# Nanobody variants against a bacterial DUF2958 protein

A strand glutamate, paired with two arginines of the starting nanobody, marks the binding site on the target, a bacterial DUF2958 domain-containing protein. All structures and binding effects described here are computed predictions, not measurements.

Target sequence: MKLLTKEIEKKLPPLSTNDNKKPEDIQIIIKFFHAYSNWTWYAIEGEREGDDFVFYGYVRGCENELGHFSLSELEEIRIKGIGIERDMYFGKHSLAEAMAKRL

Starting nanobody: QVQLVESGGALVQPGGSLRLSCAASGFTFSIDSMRWYRQAPGKEREWVAAIYRQIVVTTYEDSVKGRFTISRDDARNTVYLQMNSLKPEDTAVYYCAARERGRRVPGLPLAGIDHWGQGTQVTVSS

Computed backbone of the complex, before any changes:
Amino acid sequence: MKLLTKEIEKKLPPLSTNDNKKPEDIQIIIKFFHAYSNWTWYAIEGEREGDDFVFYGYVRGCENELGHFSLSELEEIRIKGIGIERDMYFGKHSLAEAMAKRL
Amino acid sequence: QVQLVESGGALVQPGGSLRLSCAASGFTFSIDSMRWYRQAPGKEREWVAAIYRQIVVTTYEDSVKGRFTISRDDARNTVYLQMNSLKPEDTAVYYCAARERGRRVPGLPLAGIDHWGQGTQVTVSS
Repeated sequence: MKLLTKEIEKKLPPLSTNDNKKPEDIQIIIKFFHAYSNWTWYAIEGEREGDDFVFYGYVRGCENELGHFSLSELEEIRIKGIGIERDMYFGKHSLAEAMAKRL
Repeated sequence: QVQLVESGGALVQPGGSLRLSCAASGFTFSIDSMRWYRQAPGKEREWVAAIYRQIVVTTYEDSVKGRFTISRDDARNTVYLQMNSLKPEDTAVYYCAARERGRRVPGLPLAGIDHWGQGTQVTVSS
């Protein structure tokens, strides 16, 4: 599936937009996930960088952490032959909800 | 080049407290997060706590929540780990770590750590 569309790209504020905010005041814009693992990416901001796109957000994986990840990195991931998907039914949620494991 | 130097490791009794320090020097402006890891004998190094530069938040591994507090002093370029209610299971070498801003898939164990300190030994024993 296409992970980033022009419509969704327009919803992402640029990198550093959420600097100095508390997690409860930050909206998650995109949820990416792997259907057969616990891995989930919650993007809060991002911007085009060359031929790629860089996100910042919260990642739930082997470790749960905030960090930068790119569209190309997500597109390359295969676990049991299955790639990353975008949650098309993701509602309005704060970063605090994801970090508190309420999502 | 960023350098990290830990201090404050000691032998303490169960229920005791310690404060670890991690002094950072060099080009620290590109650091996205500062972290504590620990490694017990015969075990893999594991994450303990993180403090982030961009978002105002601290995070903790479940077994240390409520007992450990990560903090920083920007004027001294120093990160602290306050450890209270220490248990024998907390015995380990504690490492300070830093992640620079970059394009990587976060969430992998130890992946994306750009700088490590030398470690400081914490021993919790009666």

Numbering is sequential along each chain and follows no antibody scheme. Each trial mutates the working design, the best binder so far, and is compared with it. Mutations carry forward only where stated.

1. Binder Asp32 in CDR1 grazes target Gly67 and His68, while Tyr52 in CDR2 lies against target Glu65 and Leu66. What does p.Asp32Glu/p.Tyr52His do? The variant ranks lower. Glu32 hydrogen-bonds to target His68 and His52 keeps the tyrosine's partners, but binder Ile55 loses target Leu66. Neither mutation can be blamed alone.

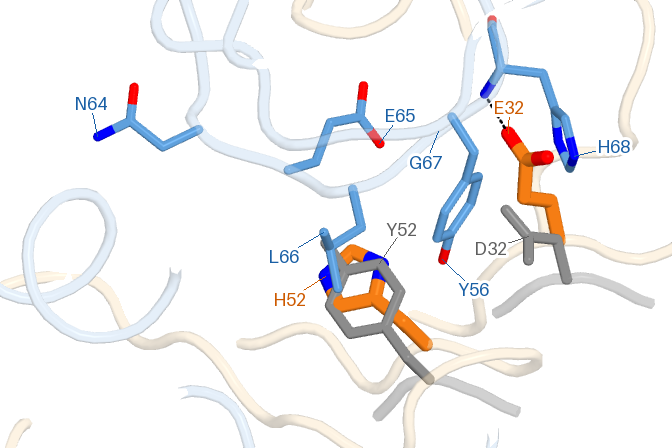
p.Asp32Glu/p.Tyr52His, with old side chains gray, new ones orange and target residues, including Glu65, Leu66 and His68, blue. The close-ups each come from a single predicted structure, whose polar contacts are dashed; a bond that most other predictions lack is treated as absent in the text.

2. Binder Leu108 in CDR3 rests on target Trp39. How does p.Leu108Val fare? Its rank is essentially unchanged. Valine still reaches the tryptophan, so a smaller hydrophobic group appears sufficient.

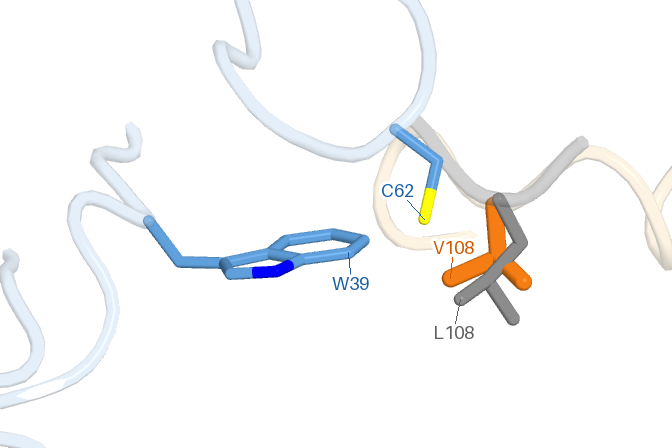
p.Leu108Val beside target Trp39 and Cys62.

3. In CDR1, Arg35 forms a salt bridge with target Glu65; in CDR2, Gln54 contacts target Asp19, Asn20 and Tyr56. What follows from p.Arg35Tyr/p.Gln54Tyr? The pair ranks higher and enters the working design. Tyr35 hydrogen-bonds to target Glu65, and Tyr54 adds packing against target His68. The broader ring at 54 may help, but the two effects are not separated.

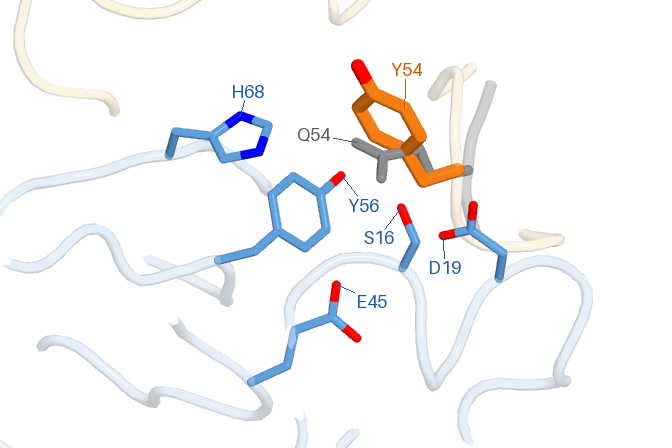
p.Gln54Tyr among target Asp19, Tyr56 and His68.

4. What happens when p.Leu108Arg replaces the leucine on target Trp39? The binder is predicted to bind more weakly. Arginine leaves the tryptophan and only brushes target Glu76, probably giving up hydrophobic contact without gaining a useful charge pair.

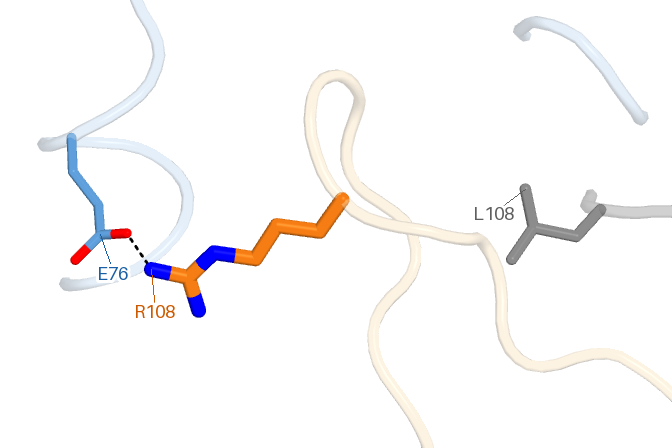
p.Leu108Arg near target Glu76, with the old binder overlaid on the new pose.

5. Binder Asp32 now hydrogen-bonds to target His68. How does p.Asp32Asn compare? It ranks far lower. The binder shifts, and Asn32 lacks that bond, merely skimming target Tyr56. The short, charged aspartate may help position this design.

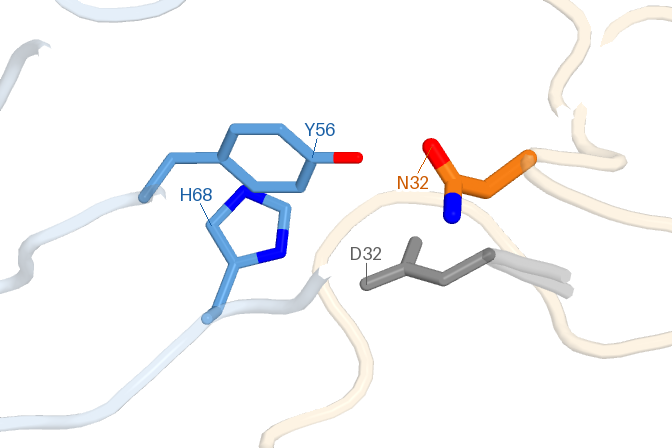
p.Asp32Asn with target Tyr56 and His68.

6. Binder Tyr52 lies against target Glu65 and Leu66. What is the effect of p.Tyr52Phe? Predicted binding is weaker. Phenylalanine keeps both partners, so the contacts do not explain the loss, although the missing hydroxyl suggests a polar contribution.

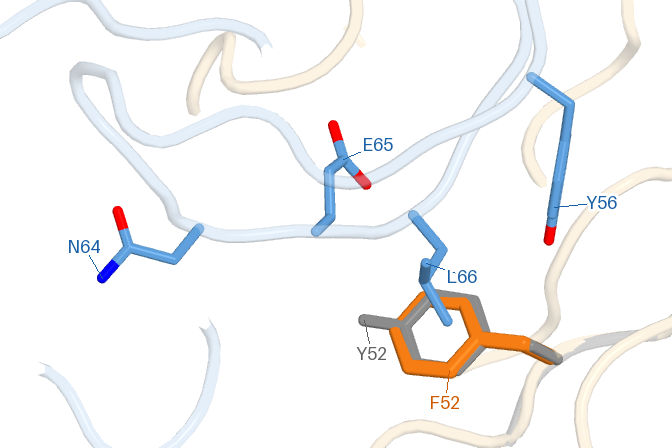
p.Tyr52Phe beside target Asn64, Glu65 and Leu66.

7. Binder Tyr54 touches target Asp19, Tyr56 and His68 and shares a backbone hydrogen bond with target Asn20. Where does p.Tyr54Met rank? It falls far lower. No reliable arrangement of the complex emerges, leaving no contacts to explain why.

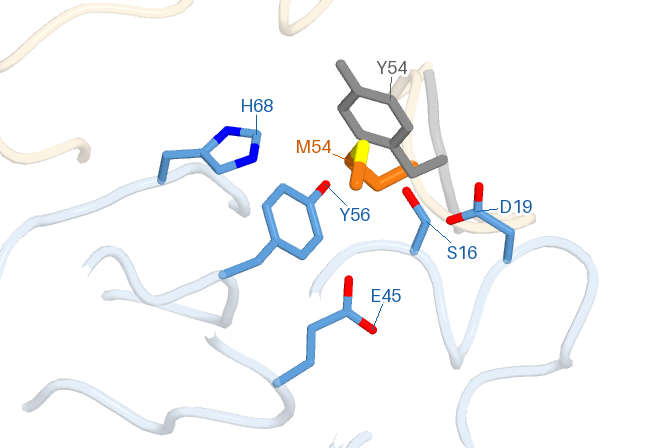
p.Tyr54Met with target Asp19, Tyr56 and His68.

8. The backbone of Gly107 in CDR3 hydrogen-bonds to target Cys62, Glu63 and Glu65. What comes of p.Gly107Met? This variant is predicted to bind more tightly and becomes the working design. Met107 trades those bonds for contact with target Trp39, Ile77 and Ile79, and binder Tyr37 engages target Glu63. Covering the hydrophobic patch with a flexible, nonpolar chain plausibly outweighs the losses, which include binder Asp32's bond to target His68.

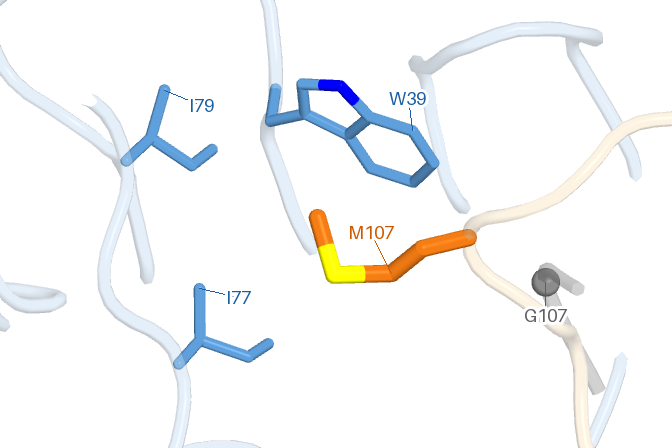
p.Gly107Met near target Trp39, Ile77 and Ile79, with the old binder overlaid on the new pose.

9. In CDR2, Tyr54 now contacts target Asp19 and Asn20, while Val57 meets target Pro23 and Met99. How does p.Tyr54Gln/p.Val57Ala fare? It ranks higher, and both mutations are kept. Gln54 touches target Tyr56 and retains the backbone bond to Asn20; Ala57 keeps only target Pro23. Binder Trp47 and Thr59 also reach target Asn64. The smaller side chains may let the surfaces settle together, though neither earns separate credit.

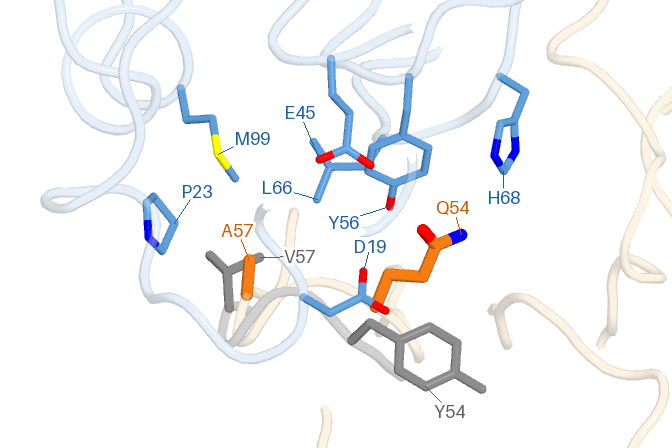
p.Tyr54Gln/p.Val57Ala among target Asp19, Pro23, Tyr56 and Met99.

10. Val105 in CDR3 nestles against target Val59, Glu65 and Gly67, its backbone bonded to that of target His68. What does p.Val105Tyr do? The variant is predicted to bind far more weakly. Tyr105 only grazes target His68 and Glu73, and binder Arg104 loses its bonds to target Ser70 and Glu73. The ring is probably too bulky for the valine's niche.

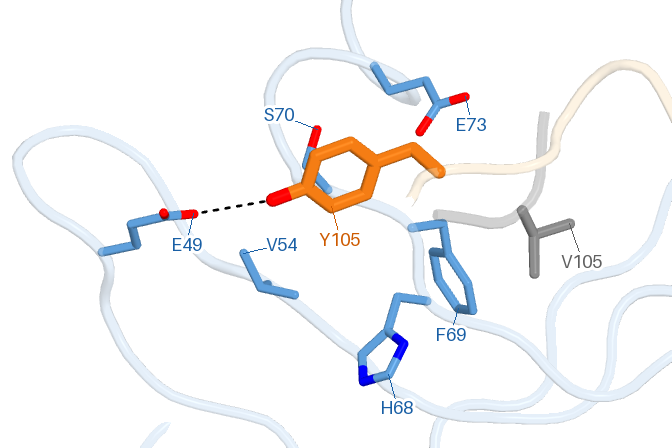
p.Val105Tyr near target His68, Ser70 and Glu73, with the old binder overlaid on the new pose.

11. What if p.Val105Asn replaces that same valine against target Val59, Glu65 and Gly67? The result ranks far lower. Asn105 makes only a glancing contact with target Glu73. Since asparagine is close to valine in size, the niche seems to require nonpolar character too.

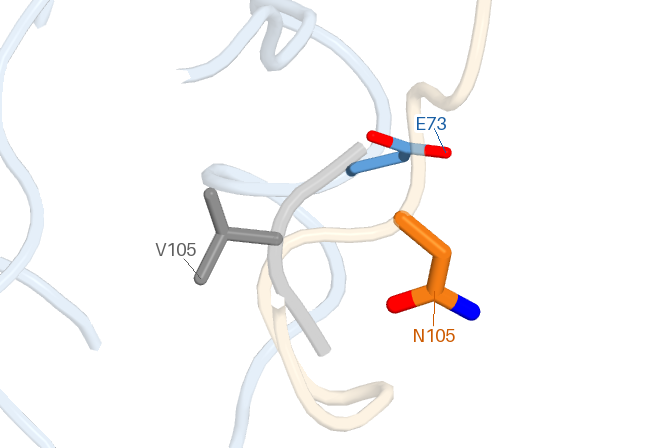
p.Val105Asn near target Glu73, with the old binder overlaid on the new pose.

12. Binder Ala57 touches target Pro23, and binder Met107 covers target Trp39, Ile77 and Ile79. How does p.Ala57Val/p.Met107Gly compare? Predicted binding is much weaker. The binder moves: Val57 adds target Leu66 and Met99, while Gly107 makes backbone bonds to target Cys62 and Glu63. Uncovering the hydrophobic patch is a likely cost, but this pair cannot isolate it.

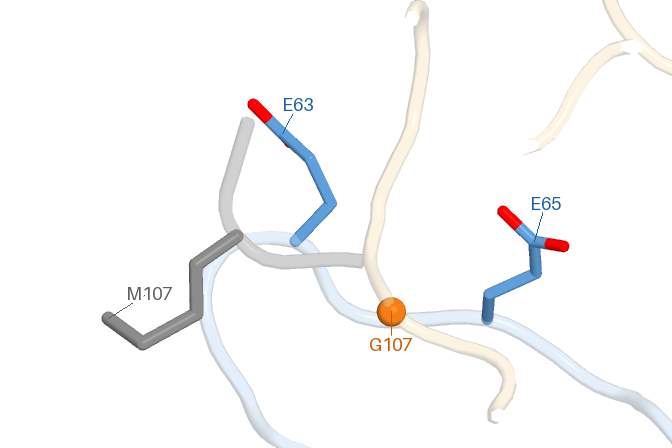
p.Met107Gly near target Glu63 and Glu65, with the old binder overlaid on the new pose.

13. Binder Gln54 leans on target Tyr56 and bonds through its backbone to target Asn20. Where does p.Gln54Leu rank? It comes out about level, and glutamine stays. Leucine preserves both contacts and adds target Asp19, suggesting that the side-chain amide is dispensable here.

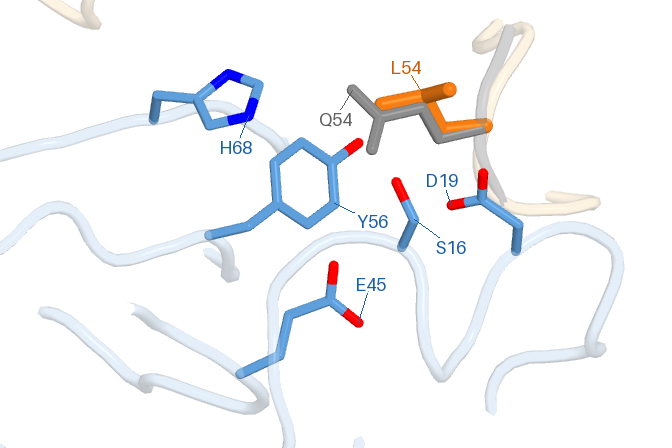
p.Gln54Leu among target Asp19, Tyr56 and His68.

14. With binder Met107 on target Trp39, Ile77 and Ile79, what does p.Met107Gly do alone? It ranks far lower. Glycine finds no lasting partner, the binder shifts, and its Trp47 and Thr59 lose target Asn64. The methionine thus appears to steady the interface beyond its own patch.

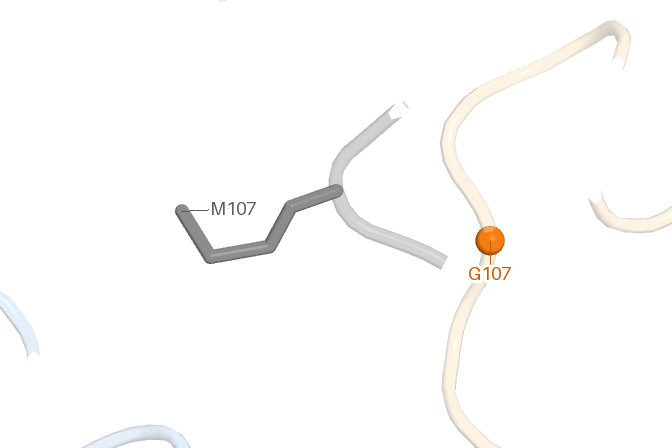
p.Met107Gly, with the old binder overlaid on the new pose.

15. Ile55 in CDR2 sits among target Asn18, Pro23, Ile26, Tyr56 and Leu66, while binder Met107 covers the target's Trp39 patch. What follows from p.Ile55Phe/p.Met107Gly? The variant ranks far lower. Its binding geometry cannot be modelled with confidence. Losing methionine was already costly alone, so the phenylalanine's share is unclear.

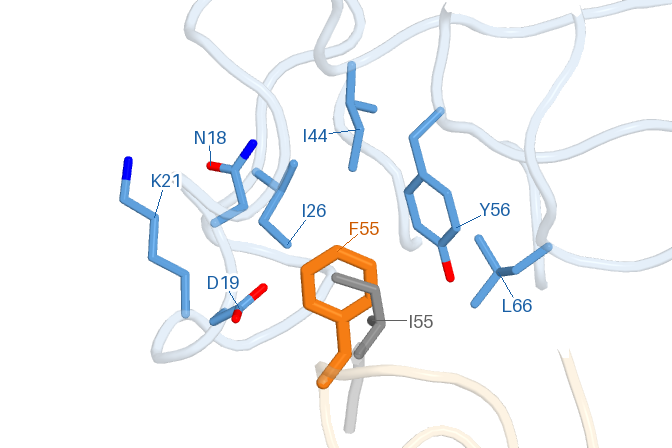
p.Ile55Phe with target Asn18, Ile26, Tyr56 and Leu66.

16. How does p.Met107Trp fare, putting a ring where methionine meets target Trp39, Ile77 and Ile79? It is predicted to bind more weakly. Tryptophan keeps those partners and adds target Trp41, so lost contacts are not the explanation. A rigid ring may fit less comfortably than a flexible chain.

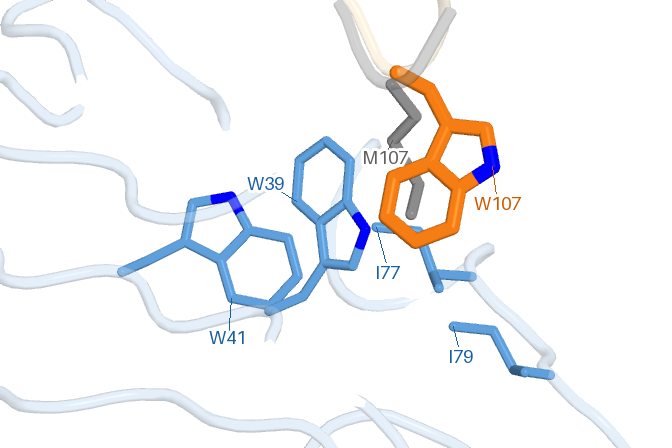
p.Met107Trp beside target Trp39, Trp41, Ile77 and Ile79.

17. What does p.Ile55Phe do alone, where isoleucine meets target Asn18, Pro23, Ile26, Tyr56 and Leu66? It ranks far lower. Phe55 leaves target Pro23 and reaches Asp19, Ile44 and Leu95, but binder Gln54 and Val56 lose their backbone bonds to target Asn20 and Lys21. Accommodating the ring probably pulls CDR2 out of register with that target loop.

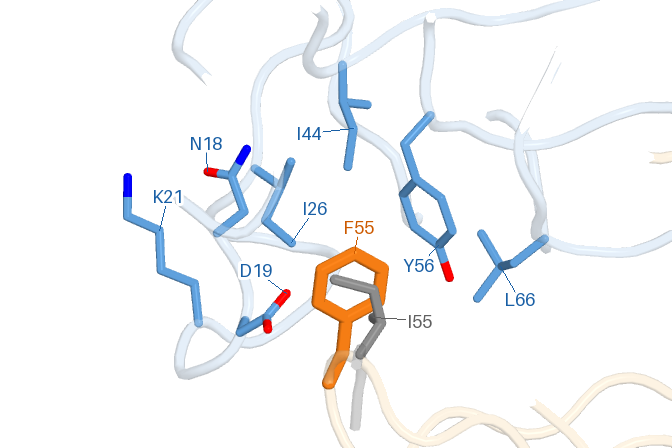
p.Ile55Phe among target Asp19, Lys21, Ile26, Ile44 and Tyr56.

18. Binder Tyr52 lies on target Glu65 and Leu66, now hydrogen-bonding to the latter's backbone, and binder Val105 fills the niche by target Val59 and Gly67. Where does p.Tyr52Leu/p.Val105Asp rank? It comes far lower. No dependable complex is obtained. Removing the hydroxyl or placing a negative charge near target Glu65 could each contribute.

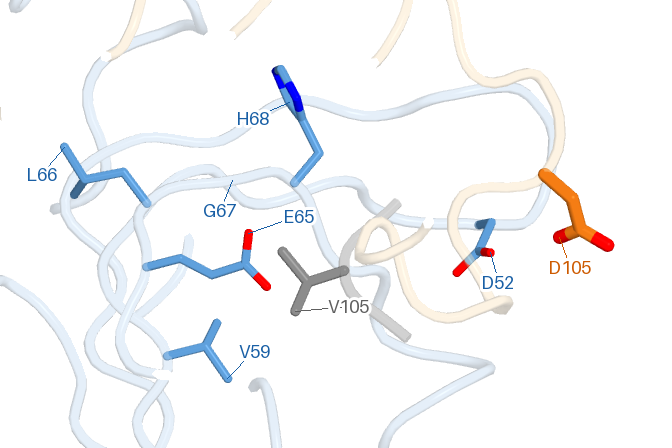
p.Val105Asp near target Val59, Glu65 and His68, with the variant overlaid on the earlier design's pose.

19. Binder Tyr35 hydrogen-bonds to target Glu65. What is the effect of p.Tyr35Arg? The variant is predicted to bind more tightly, and the mutation is kept. Arginine forms salt bridges with both target Glu63 and Glu65, whose negative charges probably suit it better than a neutral hydroxyl.

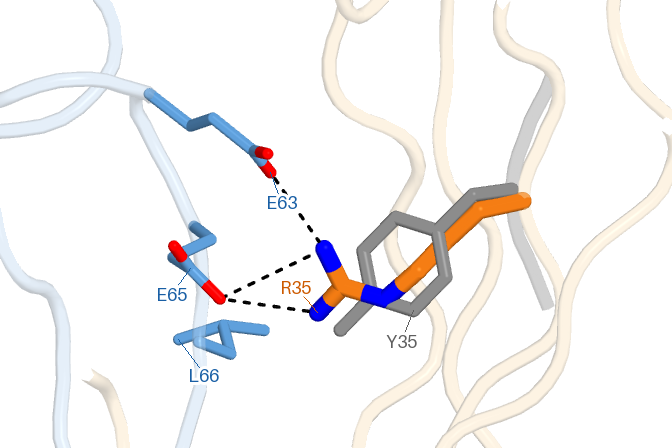
p.Tyr35Arg beside target Glu63, Glu65 and Leu66.

The working design after trial 19 is the best overall and ranks far higher than the start. Because positions 35 and 54 return to their starting residues, its net change is p.Val57Ala/p.Gly107Met.

Final nanobody: QVQLVESGGALVQPGGSLRLSCAASGFTFSIDSMRWYRQAPGKEREWVAAIYRQIVATTYEDSVKGRFTISRDDARNTVYLQMNSLKPEDTAVYYCAARERGRRVPMLPLAGIDHWGQGTQVTVSS

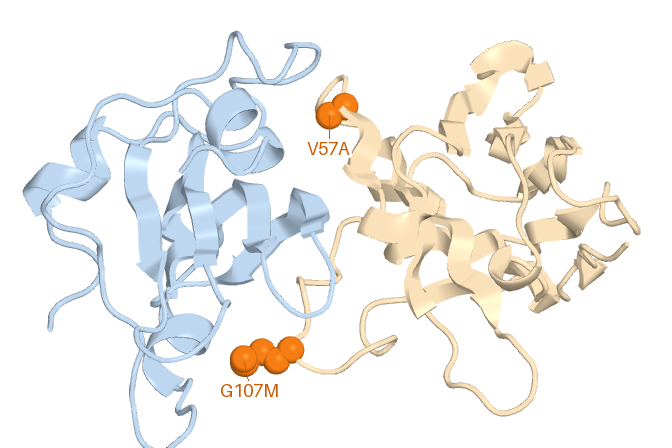
The whole final complex, with the target pale blue, the binder pale orange and side chains that differ from the start as orange spheres.

Against this target, the predictions favor closely fitted hydrophobic side chains at three binder positions: flexible Met107 on target Trp39, Ile77 and Ile79; compact Val105 beside target Val59 and Gly67; and Ile55 among target Ile26, Tyr56 and Leu66. Around them, positive charges meet the acidic surface. Binder Arg35 pairs with target Glu63 and Glu65, and the unvaried Arg99 and Arg104 add modelled salt bridges. Binder Tyr52 is preferred with its hydroxyl, and position 54 accepts glutamine or leucine, both preserving the backbone bond to target Asn20. Binder Ala57 fits, though its own contribution is never isolated.

The predictions disfavor aromatic replacements at binder positions 55, 105 and 107, a polar residue at 105, glycine at 107 and arginine at 108. Asparagine at 32 and methionine at 54 also rank far lower, although both are tested only before Met107 is present.